# Minibinder edits against an ACT domain-containing protein

The binder covers several strands of a bacterial ACT domain-containing protein, where a small hydrophobic patch is bordered by charged and polar residues, many of them in loops.

Target sequence: MERITEIFVILENRPSTLGELCSHLAENEINIEAIGVFHDTAKLHVKNVSKAVKLLNKLNYTTELRDVLKIDLENRPGALAELTTRLGNRGINIEYCYGTLSRKGNITSIILDVSDIEKAVSILSGD

Starting 80-residue minibinder: SDDDLDLALFYLDEYKKERSNSIRLVLALQKFAASKGDEEVRKKTKEFIKLNKEEIQDPKLTEEDMKKIVKRFVDFIKSN

Predicted starting complex, target first:
């Protein structure tokens, strides 16, 4: 489990806007570790957040930084259910989640935005 | 017109669950522009957001602030 800074980006919900965003990032050698796209927003996980934000602001994207969780899971039936049930039983709302673009063996990662990140970290750390 | 203001305020209310007022406001303005299906409205909307970026991205933006900005936005898109 890792706390990360996500870049929340507003996109117009029309053809080509995601491709334009991804092309700008690629042209500046910024790898997309994870992306979630929901109508008129994109949520980005990148290694160099500062570089990406600087670029996107220069290009007049509307962005915001959010604290989210990156969680490694076994890629098996029930792994996500166990995680989300633990959080839900403790009153943590999951606002959204999405998967990463890569995996290592039988381990995959997800990005979670939660209502109370400090409490979620405590729960998941066994505290 | 009053119809445009009412529509823009309707979209502002539609996004009331959004935790960031800055994001909520931009989503509402873009939804309004999309509803018009008019390229000039789309371009003016992008211009308005760019010109007013500092005010729109103020982390202390209130509900009343957003309504005032929406009124200015509607007037802006009607101008030539």
């Amino acid at each position: 489990m890792e706390r990360i800074t996500e870049i929340f980006v507003i996109l117009e919900n029309r053809p080509s806007t995601l491709g334009e965003l991804c092309s700008h990032l690629a042209e500046n050698e910024i790898n997309i570790e994870a992306i979630g796209v929901f109508h008129d927003t994109a949520k980005l996980h990148v290694k160099n957040v500062s570089k990406a934000v600087k670029l996107l602001n220069k290009l007049n994207y509307t962005t915001e930084l959010r604290d989210v969780l990156k969680i490694d899971l076994e890629n098996r039936p029930g792994a996500l259910a166990e995680l989300t049930t633990r959080l839900g039983n403790r009153g943590i709302n999951i606002e959204y989640c999405y998967g990463t673009l890569s995996r290592k063996g039988n381990i995959t990662s997800i990005i979670l935005d939660v209502s109370d990140i400090e409490k979620a970290v405590s729960i998941l750390s066994g505290d | 017109s009053d119809d445009d203001l009412d529509l823009a305020l309707f979209y502002l209310d539609e996004y009331k669950k959004e935790r960031s007022n800055s994001i909520r406001l931009v989503l509402a303005l873009q939804k309004f522009a999309a509803s018009k299906g008019d390229e000039e409205v789309r371009k003016k909307t992008k211009e308005f957001i760019k010109l007013n970026k500092e005010e729109i991205q103020d982390p202390k933006l209130t509900e009343e602030d957003m309504k005032k900005i929406v009124k200015r936005f509607v007037d802006f898109i009607k101008s030539n």

All structures here, and every gain or loss in binding, are computed rather than measured. Each mutant is made from and compared with the template, the best design so far. Residues belong to the binder unless marked as the target's.

Initially, Ile23, Val26 and Leu27 of helix 2 gather around target Ile10. The preceding loop meets target Glu64 and Arg66, while helix 3 reaches target Glu12, Arg14 and Asn60.

## Helices 2 and 3 against the target's loops

The mutant combining Ser22 to Lys, Ala34 to Glu, Arg42 to Tyr and Lys53 to Tyr is predicted to bind more strongly than the starting design. Where Lys53 only grazes the surface, Tyr53 lies against target Asn57, Asn60 and Tyr61 and adds hydrogen bonds. Lys22 bonds to the target's Thr63 backbone. Tyr42 gives up a salt bridge to target Glu12 but removes a positive charge beside target Arg14, which now pairs with Glu39. No edit can be credited alone, and all four enter the template.

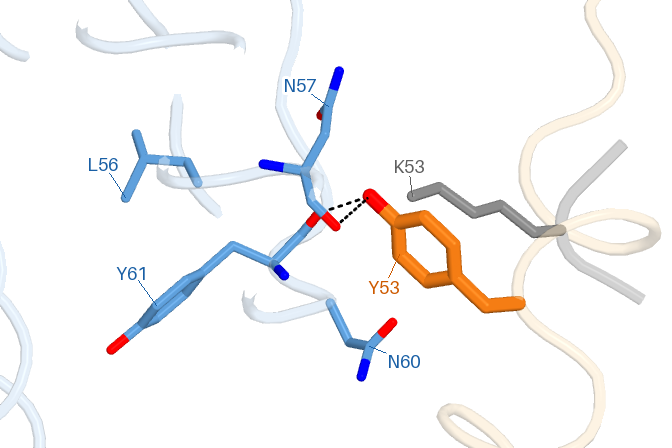
Lys53 to Tyr, with the old side chain gray, the new one orange, and target Leu56, Asn57, Asn60 and Tyr61 blue. Throughout, dashed lines are the polar contacts of just the one model drawn; some don't hold up in repeat predictions, and the text doesn't count them.

Swapped into the template, Glu39 to Asn and Tyr42 to Trp impair predicted binding. The larger ring reaches target Glu12 as well as Arg14, but position 39 trades its salt bridge with that arginine for a hydrogen bond, which may be the greater cost.

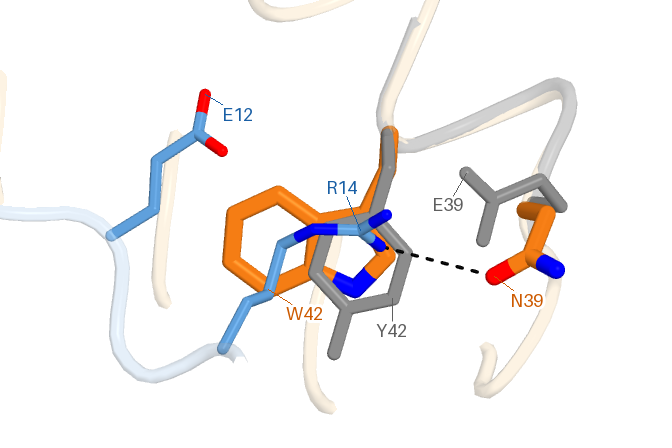
Tyr42 to Trp and Glu39 to Asn, with target Glu12 and Arg14.

With Leu27 to Met, Glu34 to Asp, Glu39 to Lys and Lys50 to Trp, the modelled hold is looser. Met27 loses contact with target Asp40, while Asp34 brings a like charge near it. The bridge to target Arg14 disappears, and Tyr53 loses contacts with target Asn57. New bonds elsewhere apparently do not compensate.

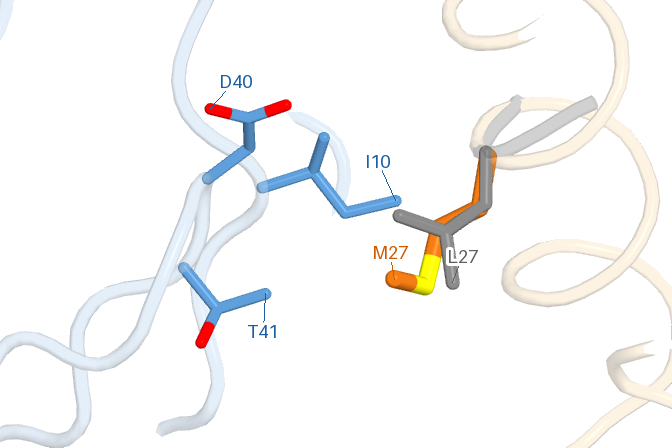
Leu27 to Met, with target Ile10, Asp40 and Thr41.

Glu18 to Gln with Glu34 to Thr: predicted binding deteriorates versus the template. Neither residue at loop position 18 makes a lasting contact, and Thr34 loses only a glancing touch on target Asn13. The contacts do not explain this result.

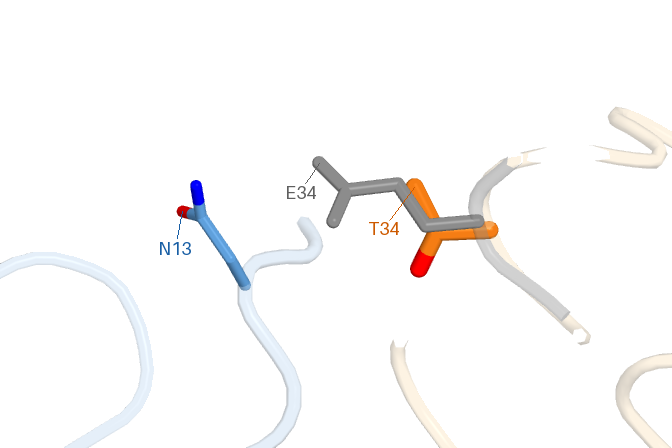
Glu34 to Thr, with target Asn13.

## The target's strands and their rim

Under Arg19 to Phe, Ile23 to Leu, Glu39 to Gln and Tyr42 to Met, computed affinity moves downward. Leu23 keeps the same partners, and position 19 shifts from target Arg66 to target Phe8. Positions 39 and 42 both let go of target Arg14, a plausible source of the loss.

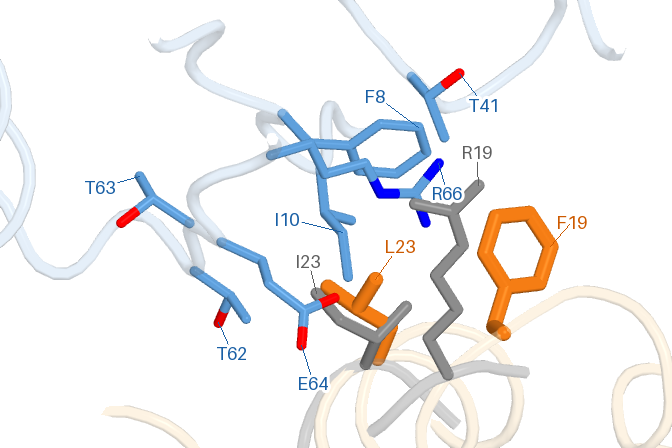
Ile23 to Leu and Arg19 to Phe, with target Phe8, Ile10, Glu64 and Arg66.

For this binder, Ile23 to Val, Val26 to Pro, Tyr42 to Gln and Gln57 to Met greatly hinder predicted binding. No reliable complex emerges, so new contacts are unknown. In the template, Ile23 and Val26 cover target Ile10. Valine shortens the first side chain, and proline, lacking a backbone NH, may distort helix 2.

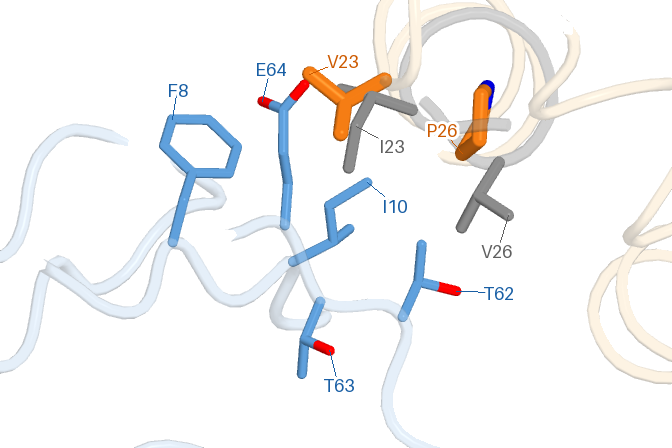
Ile23 to Val and Val26 to Pro, with target Phe8, Ile10, Thr62 and Glu64.

The mutant with Lys22 to Ser, Leu27 to Asp, Glu39 to Asp and Tyr53 to Glu is expected to bind far less strongly than the template. Its placement on the target is uncertain. Asp27 would put negative charge beside target Asp40 and Ile10, and Glu53 removes a well-packed ring, so both may contribute.

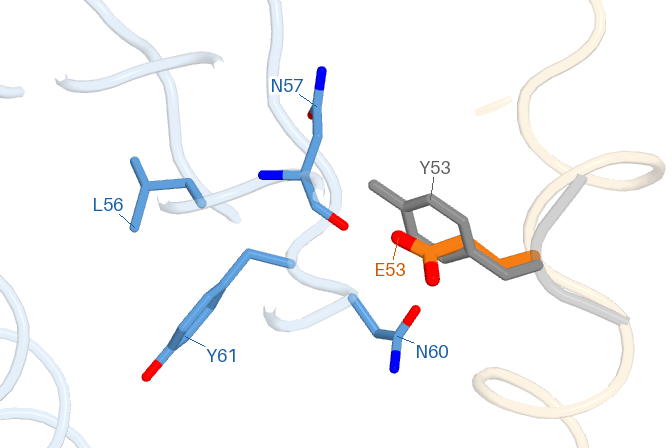
Tyr53 to Glu laid onto the template's pose, with target Asn57, Asn60 and Tyr61.

Introduced together, Tyr15 to Met, Arg19 to Lys, Glu34 to Arg and Glu39 to Pro weaken modelled binding. Lys19 stays near the like charge of target Arg66 but no longer rests against it. Arg34 bonds to the target's Asn13 backbone, yet target Arg14 loses its partners at 39 and 42 and has positive Lys46 nearby, probably a poor exchange.

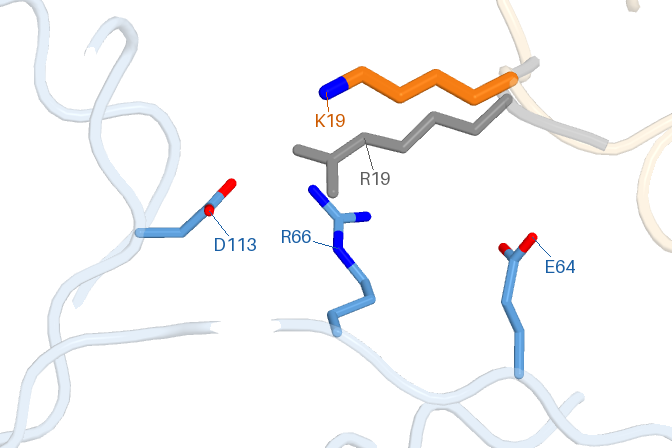
Arg19 to Lys, with target Glu64, Arg66 and Asp113.

## Around target Asp40 and Glu12

With Leu27 to Arg and Lys46 to Arg, the predicted hold is tighter. Arg27 retains leucine's packing against target Ile10, adding a salt bridge to target Asp40 and hydrogen bonds to that residue's backbone and target Thr41. Its long stem and charged tip seem to suit this boundary between hydrophobic and acidic surfaces. Position 46, previously free, now bridges to target Glu12. Glu39 and Tyr42 release target Arg14, so those contacts appear dispensable here. Both edits join the template.

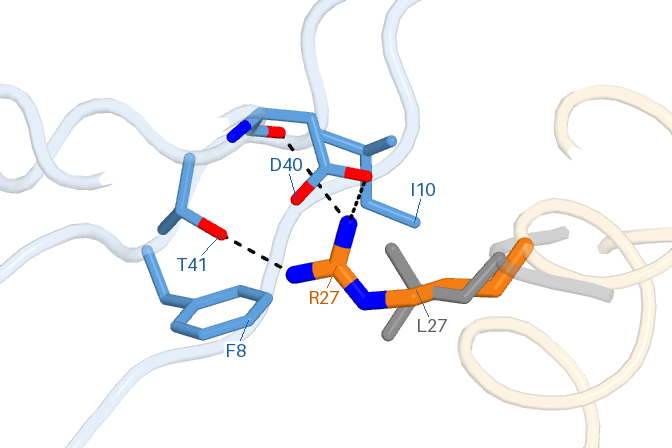
Leu27 to Arg, with target Phe8, Ile10, Asp40 and Thr41.

Ile23 to Leu, Arg27 to Lys, Tyr42 to Trp and Ile49 to Thr: computed binding falls below the template's. Leu23 and Trp42 keep their predecessors' partners, and Thr49 loses only a faint contact with target Asn60. Lys27 merely brushes the site where arginine is anchored, the likeliest cause.

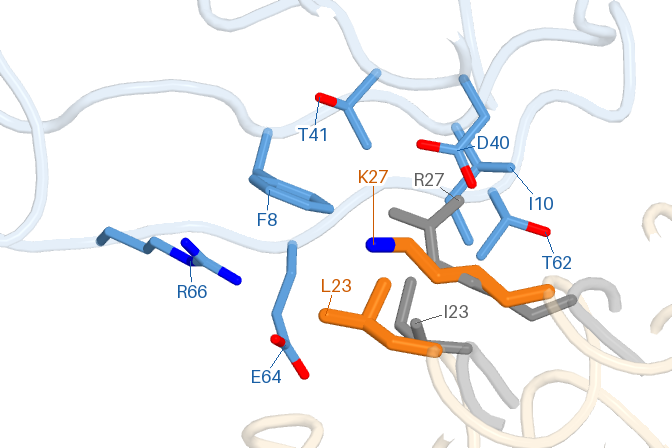
Ile23 to Leu and Arg27 to Lys, with target Phe8, Ile10, Asp40 and Glu64.

Under Arg27 to Leu and Leu51 to Glu, expected affinity drops. Leu27 still touches target Ile10 but cannot make arginine's polar bonds. Position 51 has no stable target contact either way, which points to Arg27, though an effect on the binder's fold remains possible.

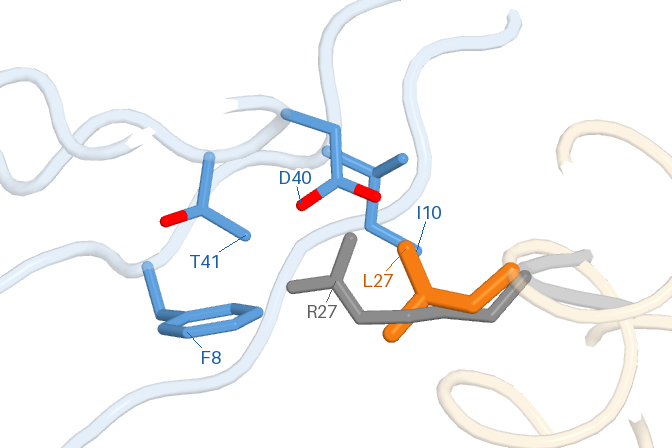
Arg27 to Leu, with target Phe8, Ile10, Asp40 and Thr41.

Together, Arg27 to Lys and Tyr53 to His hinder modelled binding. Lysine keeps the bridge to target Asp40 but loses the surrounding packing and hydrogen bonds, suggesting that charge alone is insufficient. The smaller His53 ring still bonds to target Asn57 but misses the target's Tyr61 backbone.

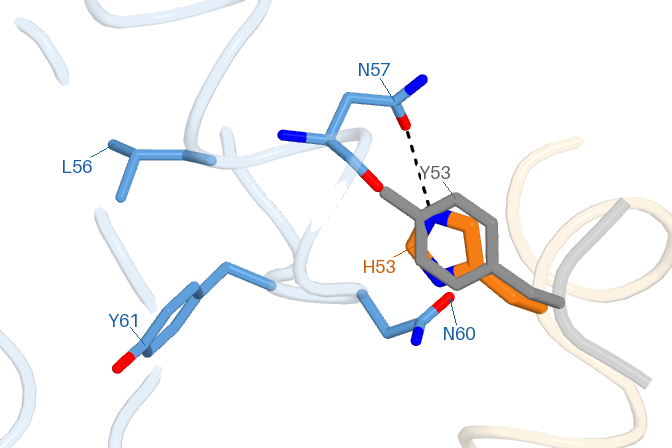
Tyr53 to His, with target Asn57, Asn60 and Tyr61.

The mutant carrying Arg19 to His, Ile23 to Leu, Arg27 to Lys and Glu34 to Gln is predicted to bind less strongly than the template. Leu23 preserves its packing, but His19, Lys27 and Gln34 only skim target Arg66, Asp40 and Asn13, respectively. Any of these losses could matter.

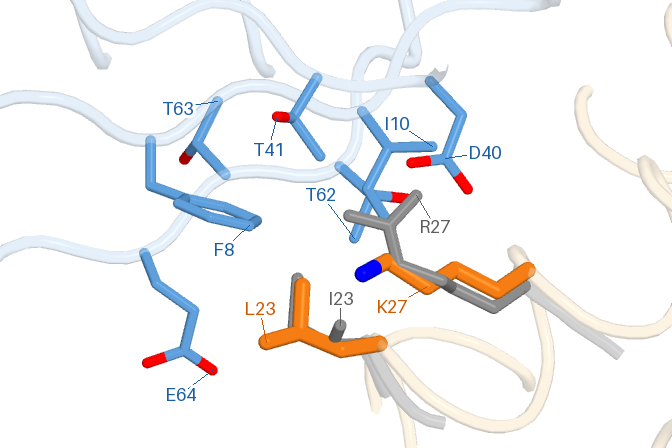
Ile23 to Leu and Arg27 to Lys, with target Ile10, Asp40, Thr41 and Glu64.

## The binder's loop and the polar edges

Placed in the template, Ser20 to Asn and Arg46 to Leu severely impair predicted binding, leaving no trustworthy bound structure. Leucine cannot replace the salt bridge to target Glu12, and asparagine may fit poorly where serine bonds to target Glu64. The effects cannot be separated.

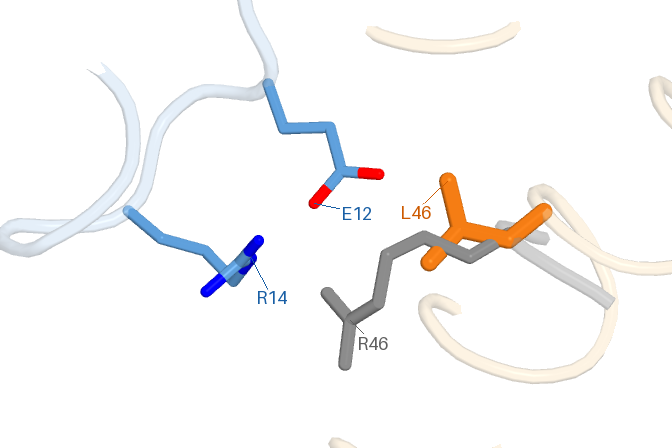
Arg46 to Leu, with target Glu12 and Arg14.

With Arg27 to Leu and Tyr53 to Lys, the computed hold loosens. Leu27 touches target Ile10 and Asp40 without polar bonds. Lys53 hydrogen-bonds to target Asn60 and the target's Asn57 backbone but lacks the ring's packing, and Gln57 loses its bond to target Thr62. Both helices seem less well anchored.

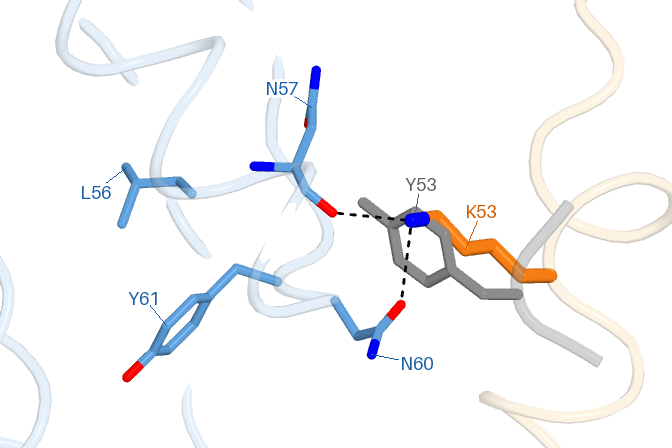
Tyr53 to Lys, with target Asn57, Asn60 and Tyr61.

Ser20 to Thr with Gln30 to Lys: predicted binding improves over the template. Threonine keeps the hydrogen bond to target Glu64 and, with an extra methyl group, adds packing. Lys30 rests against target Glu12 as glutamine does, but also forms a salt bridge. These gains apparently outweigh Arg27's lost bond to target Thr41, and both edits are kept.

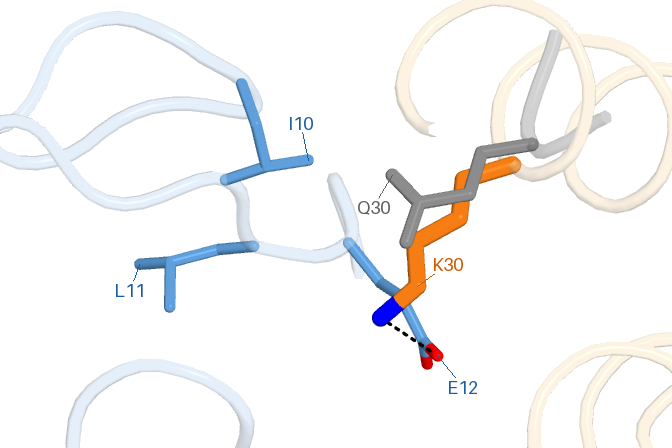
Gln30 to Lys, with target Ile10, Leu11 and Glu12.

## The whole interface

The best design carries Thr20, Lys22, Arg27, Lys30, Glu34, Tyr42, Arg46 and Tyr53. It is predicted to bind far better than the start, with a confidently modelled interface.

Final sequence: SDDDLDLALFYLDEYKKERTNKIRLVRALKKFAESKGDEEVYKKTREFIKLNYEEIQDPKLTEEDMKKIVKRFVDFIKSN

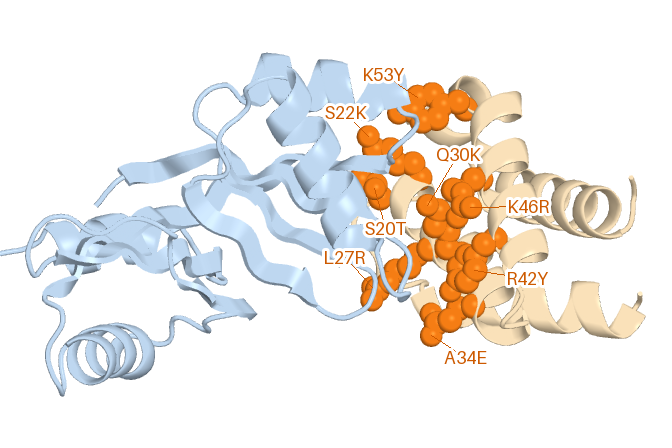
The final complex, with the target pale blue, the binder pale orange and side chains that differ from the start as orange spheres.

The predictions favor a hydrophobic center, Ile23 and Val26, over the target's strands, flanked by long basic side chains: Arg27 for target Asp40, and Lys30 and Arg46 for target Glu12. They also favor a hydrogen-bonding aromatic, Tyr53, beside target Asn57 and Asn60. A small hydroxyl side chain at 20 suits target Glu64, while Lys22, Glu34 and Gln57 supply further hydrogen bonds.

Because edits come in groups, individual preferences remain inferences. The predictions argue against replacing Arg27 with lysine or leucine, placing acids near target Asp40, removing the charge at 46 or the tyrosine at 53, and putting proline in the contacting helices.